Researcher: What surface does this minibinder cover, and on which protein?

Modeller: It covers a patch of helices, loops and a little strand on the HTH-type transcriptional regulator Hpr from Bacillales, where hydrophobic side chains lie among polar and charged ones. All the structures and effects here come from computation, and none from experiment.

Researcher: The target sequence is: MDHQIPCSLKQSVMFSHKVAQLSKALWKSVEKDWQTWIKPFDLNINEHHILWIAYHLDGASISDIAKFGVMHVSTAFNFSKKLEERGLLVFSKKENDKRNTYVCLTKEGQELFLQTLEAYEPTTYGVYEGALPIRNLYGKFPEFSELISIVRHIYGPDFVEMFEETLHKFDEEFTEQEGKLVKKK

The 69-residue starting binder is: HLTPAEQEFADLLPEFKAAAQKYLEEGTPATKEDLENVFVQIAMVAAADKTLSPRLEVVAKEFDDVLNQ

Here is the predicted structure of the unmutated complex.
């Protein structure tokens, strides 16, 4: 049984437009800065996202890459194929998961990904710069809990769990030394 | 006489058709994932043998049609 506060058509239009404007503006800013960051490595955003996922999860299926990378499964496959042709990953099958096609990074793929992390410059990211006043005021970056709840509804809990897992793995593996990201020992 | 790649492609087609039908009937995330997995297997076979590219295009069209239902 639904227990809902009534929402007018006008309220729904205003909400949907606000979300559309904010999400488009944020993504266009991130898209530009991300592409600029990784262009020297001959990567596009989807390829770098595949490297991120496969690195932190110690491999991933093509279906998981498509879901968690927010891309069509044929796009996930085709860019993974391009990365394989560059020697950056390999396709495989796991013993107990015969239906899934997996990718794992090669040594060269791991090294390229780590080079992209070393090249990262936060001051070239507009969303990072825009968030600094908020962090300075509250002592932390925005948590986005309401946005995460909306995304969980649209994409399911597995999507949120995976992106949180990659961030957790990053936090466990890396630290900052002399202004650069380095692996912890 | 079929090459090994042509035989593998032919063996996967019934699996693709069955997974597509199951997704159309049930429409769950699990049936979607199963359909995607079979499509990827077919795409992998076609990547190894360029003569299969036209046949892959037909399967890709059918795959997209099923997902857009």

What does Gln41→Asp do in the binder's second helix?

Modeller: Gln41 hydrogen bonds to the backbone of target Arg99. The mutation is predicted to boost binding, making this mutant the current lead. Asp41 forms a salt bridge with target Lys93 and a hydrogen bond to Thr101, so a negative charge probably suits this loop region.

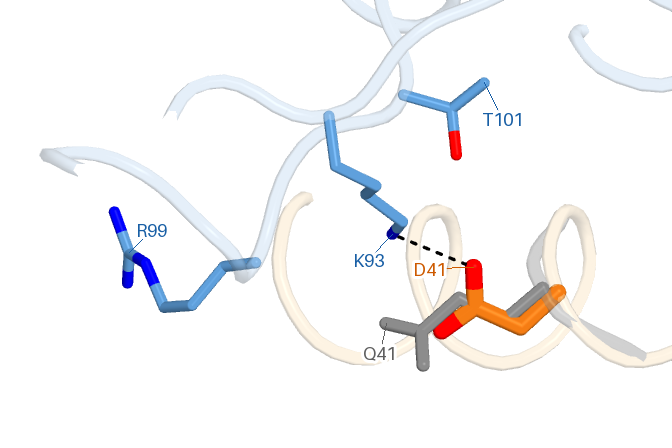
Gln41→Asp is shown with the old side chain gray, the new one orange, and target Lys93, Arg99 and Thr101 blue. In every panel, a dashed line is a polar contact in that particular model; the text counts only contacts that most of the models share.

Researcher: What if Asp41→Thr then replaces the side chain that reaches target Lys93 and Thr101?

Modeller: That is predicted to diminish binding, so Asp41 stays. Threonine only grazes Lys93 and has no charge to pair with it, which supports a role for the salt bridge.

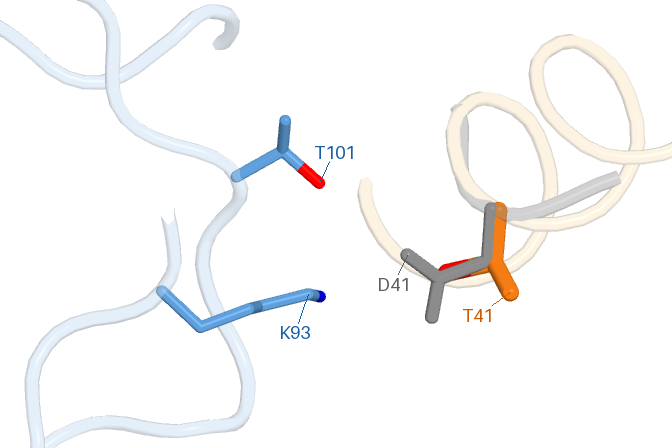
Asp41→Thr is shown with target Lys93 and Thr101.

Researcher: How about Asn37→Arg together with Met44→Ala, both in helix 2?

Modeller: Asn37 hydrogen bonds to target Ser63 and Asn100 and rests against Arg99, while Met44 lies against target Phe77 and Phe91. The pair is predicted to diminish binding greatly and is dropped. No reliable bound arrangement emerges. Arginine may crowd the loop and alanine may leave the aromatic rings uncovered, but their effects cannot be separated.

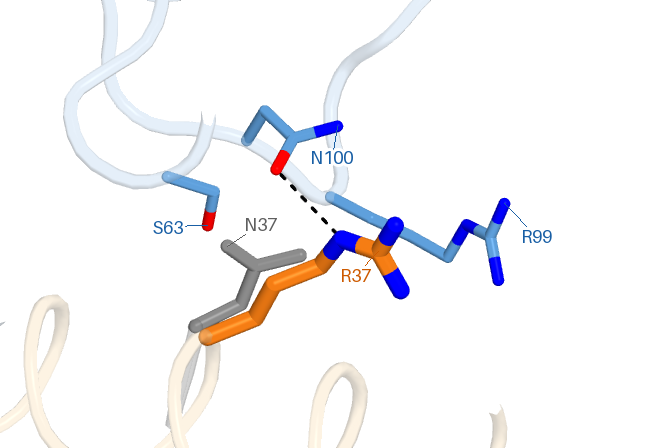
Asn37→Arg is shown with target Ser63, Arg99 and Asn100.

Researcher: And Met44→Val alone, at that contact with the target's phenylalanines?

Modeller: Predicted binding diminishes, and Met44 is kept. Valine touches target Phe77 but no longer Phe91, suggesting that it takes a long, flexible side chain to span the rings.

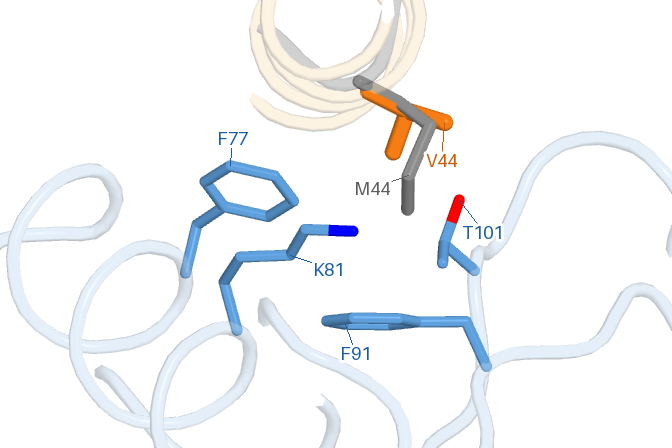
Met44→Val is shown with target Phe77, Lys81, Phe91 and Thr101.

Researcher: What happens with Glu36→Met and Val40→Leu in the same helix?

Modeller: Glu36 leans on target Val73, and Val40 fits against target Ile62 and Thr101. Together the mutations are predicted to diminish binding sharply, so neither is kept. The binder cannot be placed with confidence. Leucine may be too large for valine's space, though losing the glutamate could also matter.

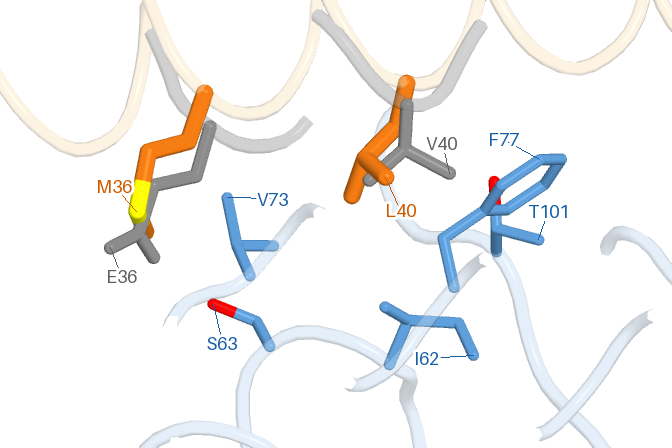
Val40→Leu and Glu36→Met are shown with target Ile62, Ser63, Val73, Phe77 and Thr101.

Researcher: Over in helix 3, how does Asp64→Leu fare?

Modeller: Asp64 makes a hydrogen bond to His72 in a target loop. Replacing it is predicted to diminish binding, and the current lead keeps its aspartate. Leucine finds no lasting contact with the target, so it probably gives up a polar interaction without gaining any packing in return.

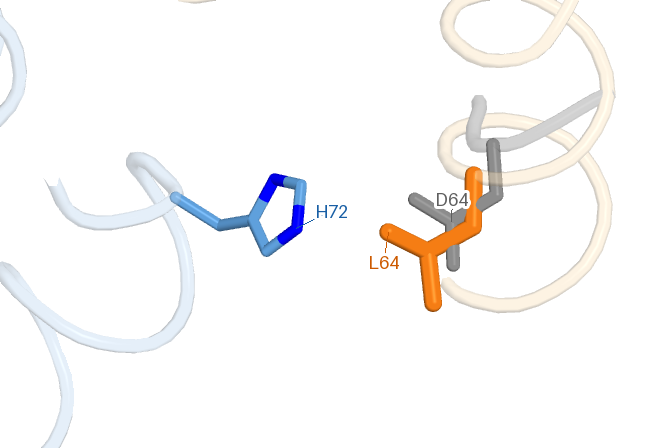
Asp64→Leu is shown with target His72.

Researcher: What about Val40→Trp by itself, where helix 2 meets target Ile62 and Thr101?

Modeller: It is predicted to diminish binding greatly, again leaving no dependable model of the complex. Val40 stays. The likely explanation is a snug site that accepts a small branched side chain but has no room for an indole ring. That also fits the double mutant carrying leucine here.

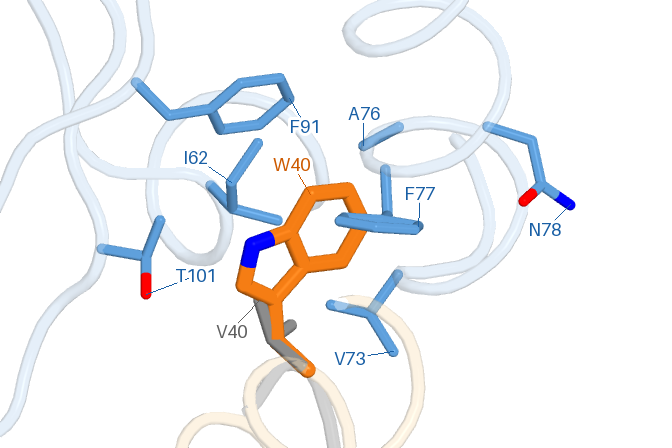
Val40→Trp is laid onto the earlier design's pose, with target Ile62, Val73, Phe77, Phe91 and Thr101 among the residues drawn.

Researcher: Binder Asn37 reaches target Ser63, Arg99 and Asn100. What does Asn37→Ser do there?

Modeller: Predicted binding is essentially unchanged, and the asparagine remains. Serine loses the hydrogen bond to target Ser63 but still meets Arg99 and bonds to Asn100. Binder Glu33 also picks up a hydrogen bond to target Asn100, which may offset the loss. Either small polar residue seems acceptable beside this loop.

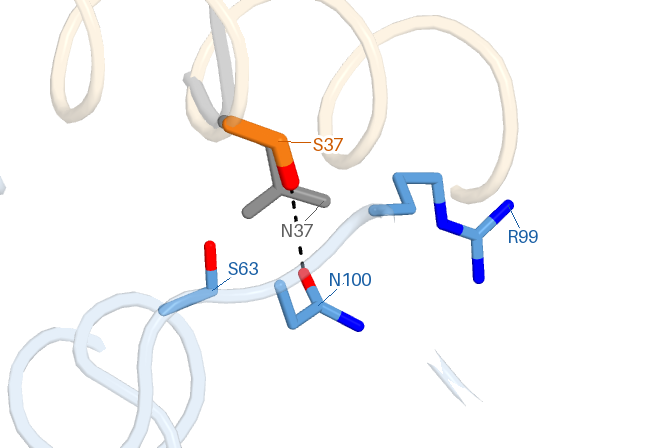
Asn37→Ser is shown with target Ser63, Arg99 and Asn100.

Researcher: What comes of pairing Phe63→Val with Asn68→Asp in helix 3?

Modeller: Phe63 lies against target His72 and Val73, whereas Asn68 has no consistent partner. This mutant is predicted to boost binding and becomes the current lead. Val63 keeps the contact with target Val73, Asp68 hydrogen bonds to target His72, and binder Asp64 gains a bond to target Ser74. In helix 2, the bonds from Asn37 to target Ser63 and from Asp41 to target Thr101 disappear, as does a close approach between Glu33 and the target's own Asp64, both negative. A smaller residue at 63 may let the aspartates of helix 3 settle near the histidine, but neither mutation can be credited alone.

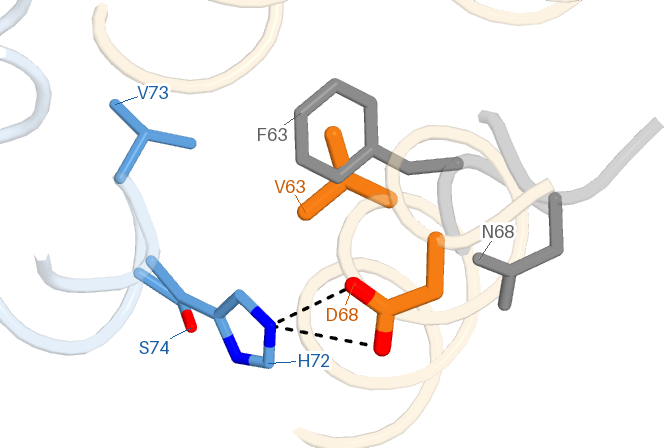
Phe63→Val and Asn68→Asp are shown with target His72, Val73 and Ser74.

Researcher: And Ala43→Met, back in helix 2?

Modeller: Ala43 sits against the ring of target Phe77. Methionine is predicted to diminish binding, so alanine is retained. The longer side chain touches target Ser74 as well as Phe77, but its neighbours lose contacts: Glu36 its hydrogen bond to target Ser63, Phe39 its packing with target Ser74, and Ala47 its packing with target Lys81. The extra bulk probably nudges the helix out of position.

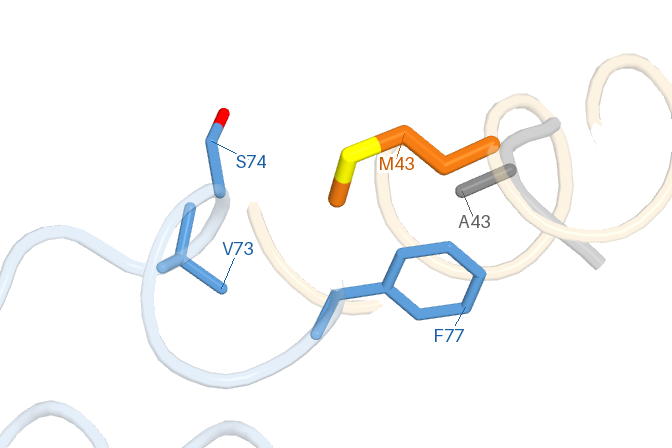
Ala43→Met is shown with target Val73, Ser74 and Phe77.

Researcher: What is the effect of Leu56→Tyr in helix 3?

Modeller: Leu56 makes no regular contact with the target. The mutation is predicted to boost binding, and it joins the current lead. Tyr56 both rests against target Asn78 and hydrogen bonds to it. Elsewhere, binder Asp68 gains packing against target His72, while Asn37 slips away from target Arg99. Tyrosine's length and polar tip probably extend the interface to an amide that leucine cannot reach.

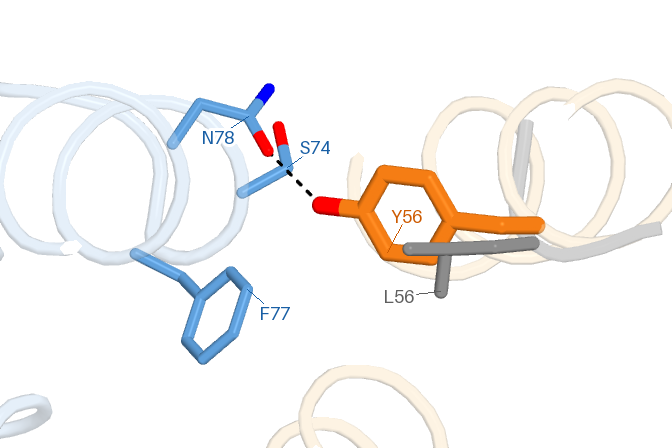
Leu56→Tyr is shown with target Ser74, Phe77 and Asn78.

Researcher: How does tyrosine do in helix 2, as Glu36→Tyr?

Modeller: In the current lead, Glu36 hydrogen bonds to target Ser63 and leans on Val73. Here the change is predicted to diminish binding, and it is set aside. The ring lies against target Ser63, Lys67 and Val73, but the bond to Ser63 is gone, along with the one from binder Glu33 to target Asn100. The added packing apparently does not repay those polar interactions.

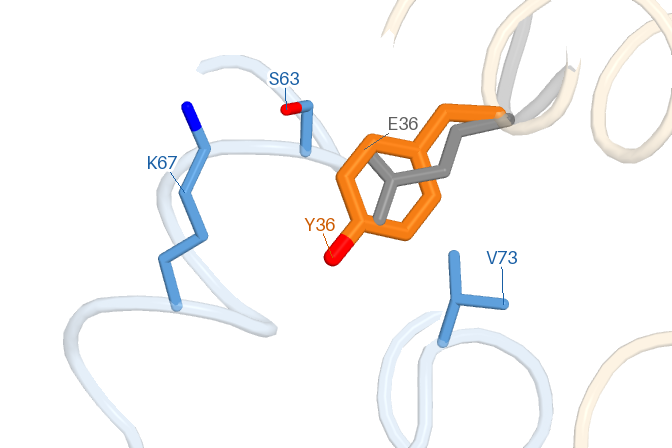
Glu36→Tyr is shown with target Ser63, Lys67 and Val73.

Researcher: What about Ala47→Glu in helix 2 combined with Asp68→Gln in helix 3?

Modeller: Ala47 touches target Lys81, and Asp68 bonds to and lies against target His72. The combination is predicted to diminish binding, so both are left out. Gln68 preserves the histidine contacts. Glu47 meets target Phe77 and forms a salt bridge with Lys81, but it also comes close to the negative Glu85. That repulsion may cancel the benefit of the bridge, or the lost charge at 68 may matter; this mutant cannot distinguish the two.

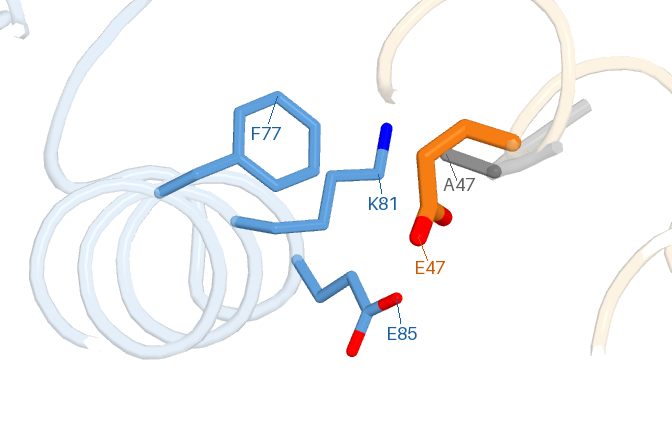
Ala47→Glu is shown with target Phe77, Lys81 and Glu85.

Researcher: What does Lys32→Leu do?

Modeller: Lys32 is in helix 2 and has no stable partner on the target. Binding is predicted to stay about the same, and the lysine is kept. Leucine does not engage the target either. Binder Leu67 takes over from Asp68 in packing against target His72, but position 32 itself appears to lie outside the interface.

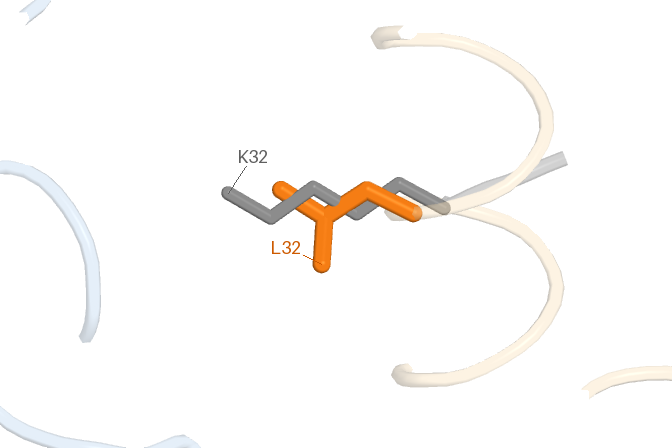
Lys32→Leu is shown with no target residue near enough to be drawn.

Researcher: And Asp34→Glu together with Leu67→Tyr?

Modeller: Asp34, in helix 2, forms a salt bridge with target Arg99, and Leu67, in helix 3, just brushes target Val73. These mutations are predicted to diminish binding and are not carried forward. Glu34 keeps the salt bridge, and Tyr67 makes the same faint contact as leucine. Binder Asp68 loses its packing against target His72, but the contacts offer no clear explanation or any way to apportion the loss.

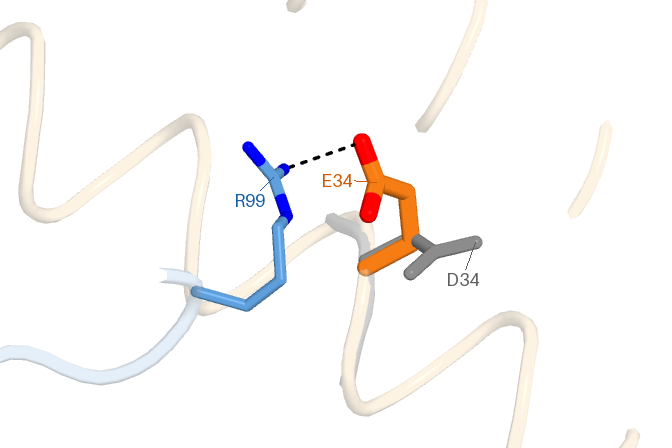
Asp34→Glu is shown with target Arg99.

Researcher: How does Phe39→Leu in helix 2 compare with the current lead?

Modeller: Phe39 covers target Val73 and Ser74. Leucine is predicted to diminish binding severely, so the phenylalanine stays. Leu39 reaches only Ser74. Although binder Asn37 regains its contact with target Arg99, Tyr56 no longer packs against target Asn78, nor Val63 against target Val73. The ring probably both covers this part of the target and helps position the binder's third helix.

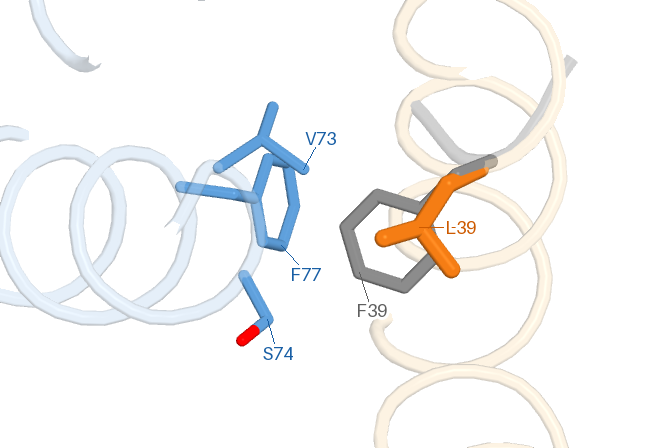
Phe39→Leu is shown with target Val73, Ser74 and Phe77.

Researcher: Which design ranks highest overall?

Modeller: It is the mutant carrying Gln41→Asp, Leu56→Tyr, Phe63→Val and Asn68→Asp. Together these are predicted to boost binding greatly over the starting design, and the interface is modelled with confidence.

Its sequence is: HLTPAEQEFADLLPEFKAAAQKYLEEGTPATKEDLENVFVDIAMVAAADKTLSPRYEVVAKEVDDVLDQ

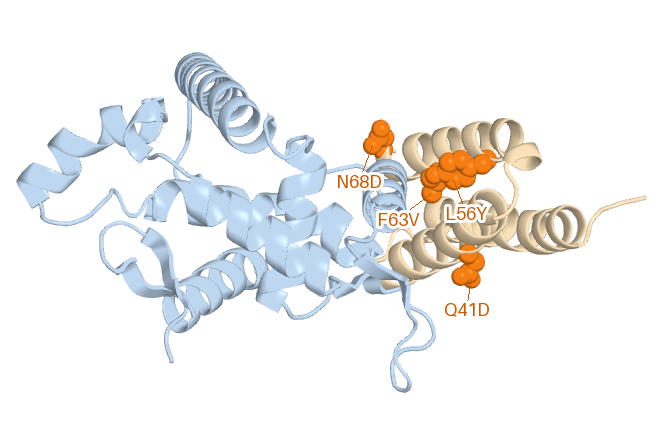
The whole final complex is shown with the target pale blue, the binder pale orange, and the side chains that differ from the start as orange spheres.

Researcher: So what does this target want from a binder?

Modeller: The predictions favor a closely fitted hydrophobic face on helix 2. That means an aromatic ring at 39 over target Val73 and Ser74, a small branched residue at 40 against target Ile62 and Thr101, alanine at 43 against target Phe77, and a long, flexible side chain at 44 spanning target Phe77 and Phe91.

Around that face they favor polar partners: aspartate at 41 for target Lys93, glutamate at 36 for target Ser63, and a small polar residue at 37 beside target Asn100. On helix 3, they favor tyrosine at 56 for target Asn78, aspartate at 64 near target His72 and Ser74, and the pairing of valine at 63 with aspartate at 68.

They argue against adding bulk at 40 or 43, shrinking 39 or 44, and exchanging the acids at 36, 41 or 64 for uncharged residues. An acid at 47 also calls for caution, since target Lys81 has Glu85 close beside it.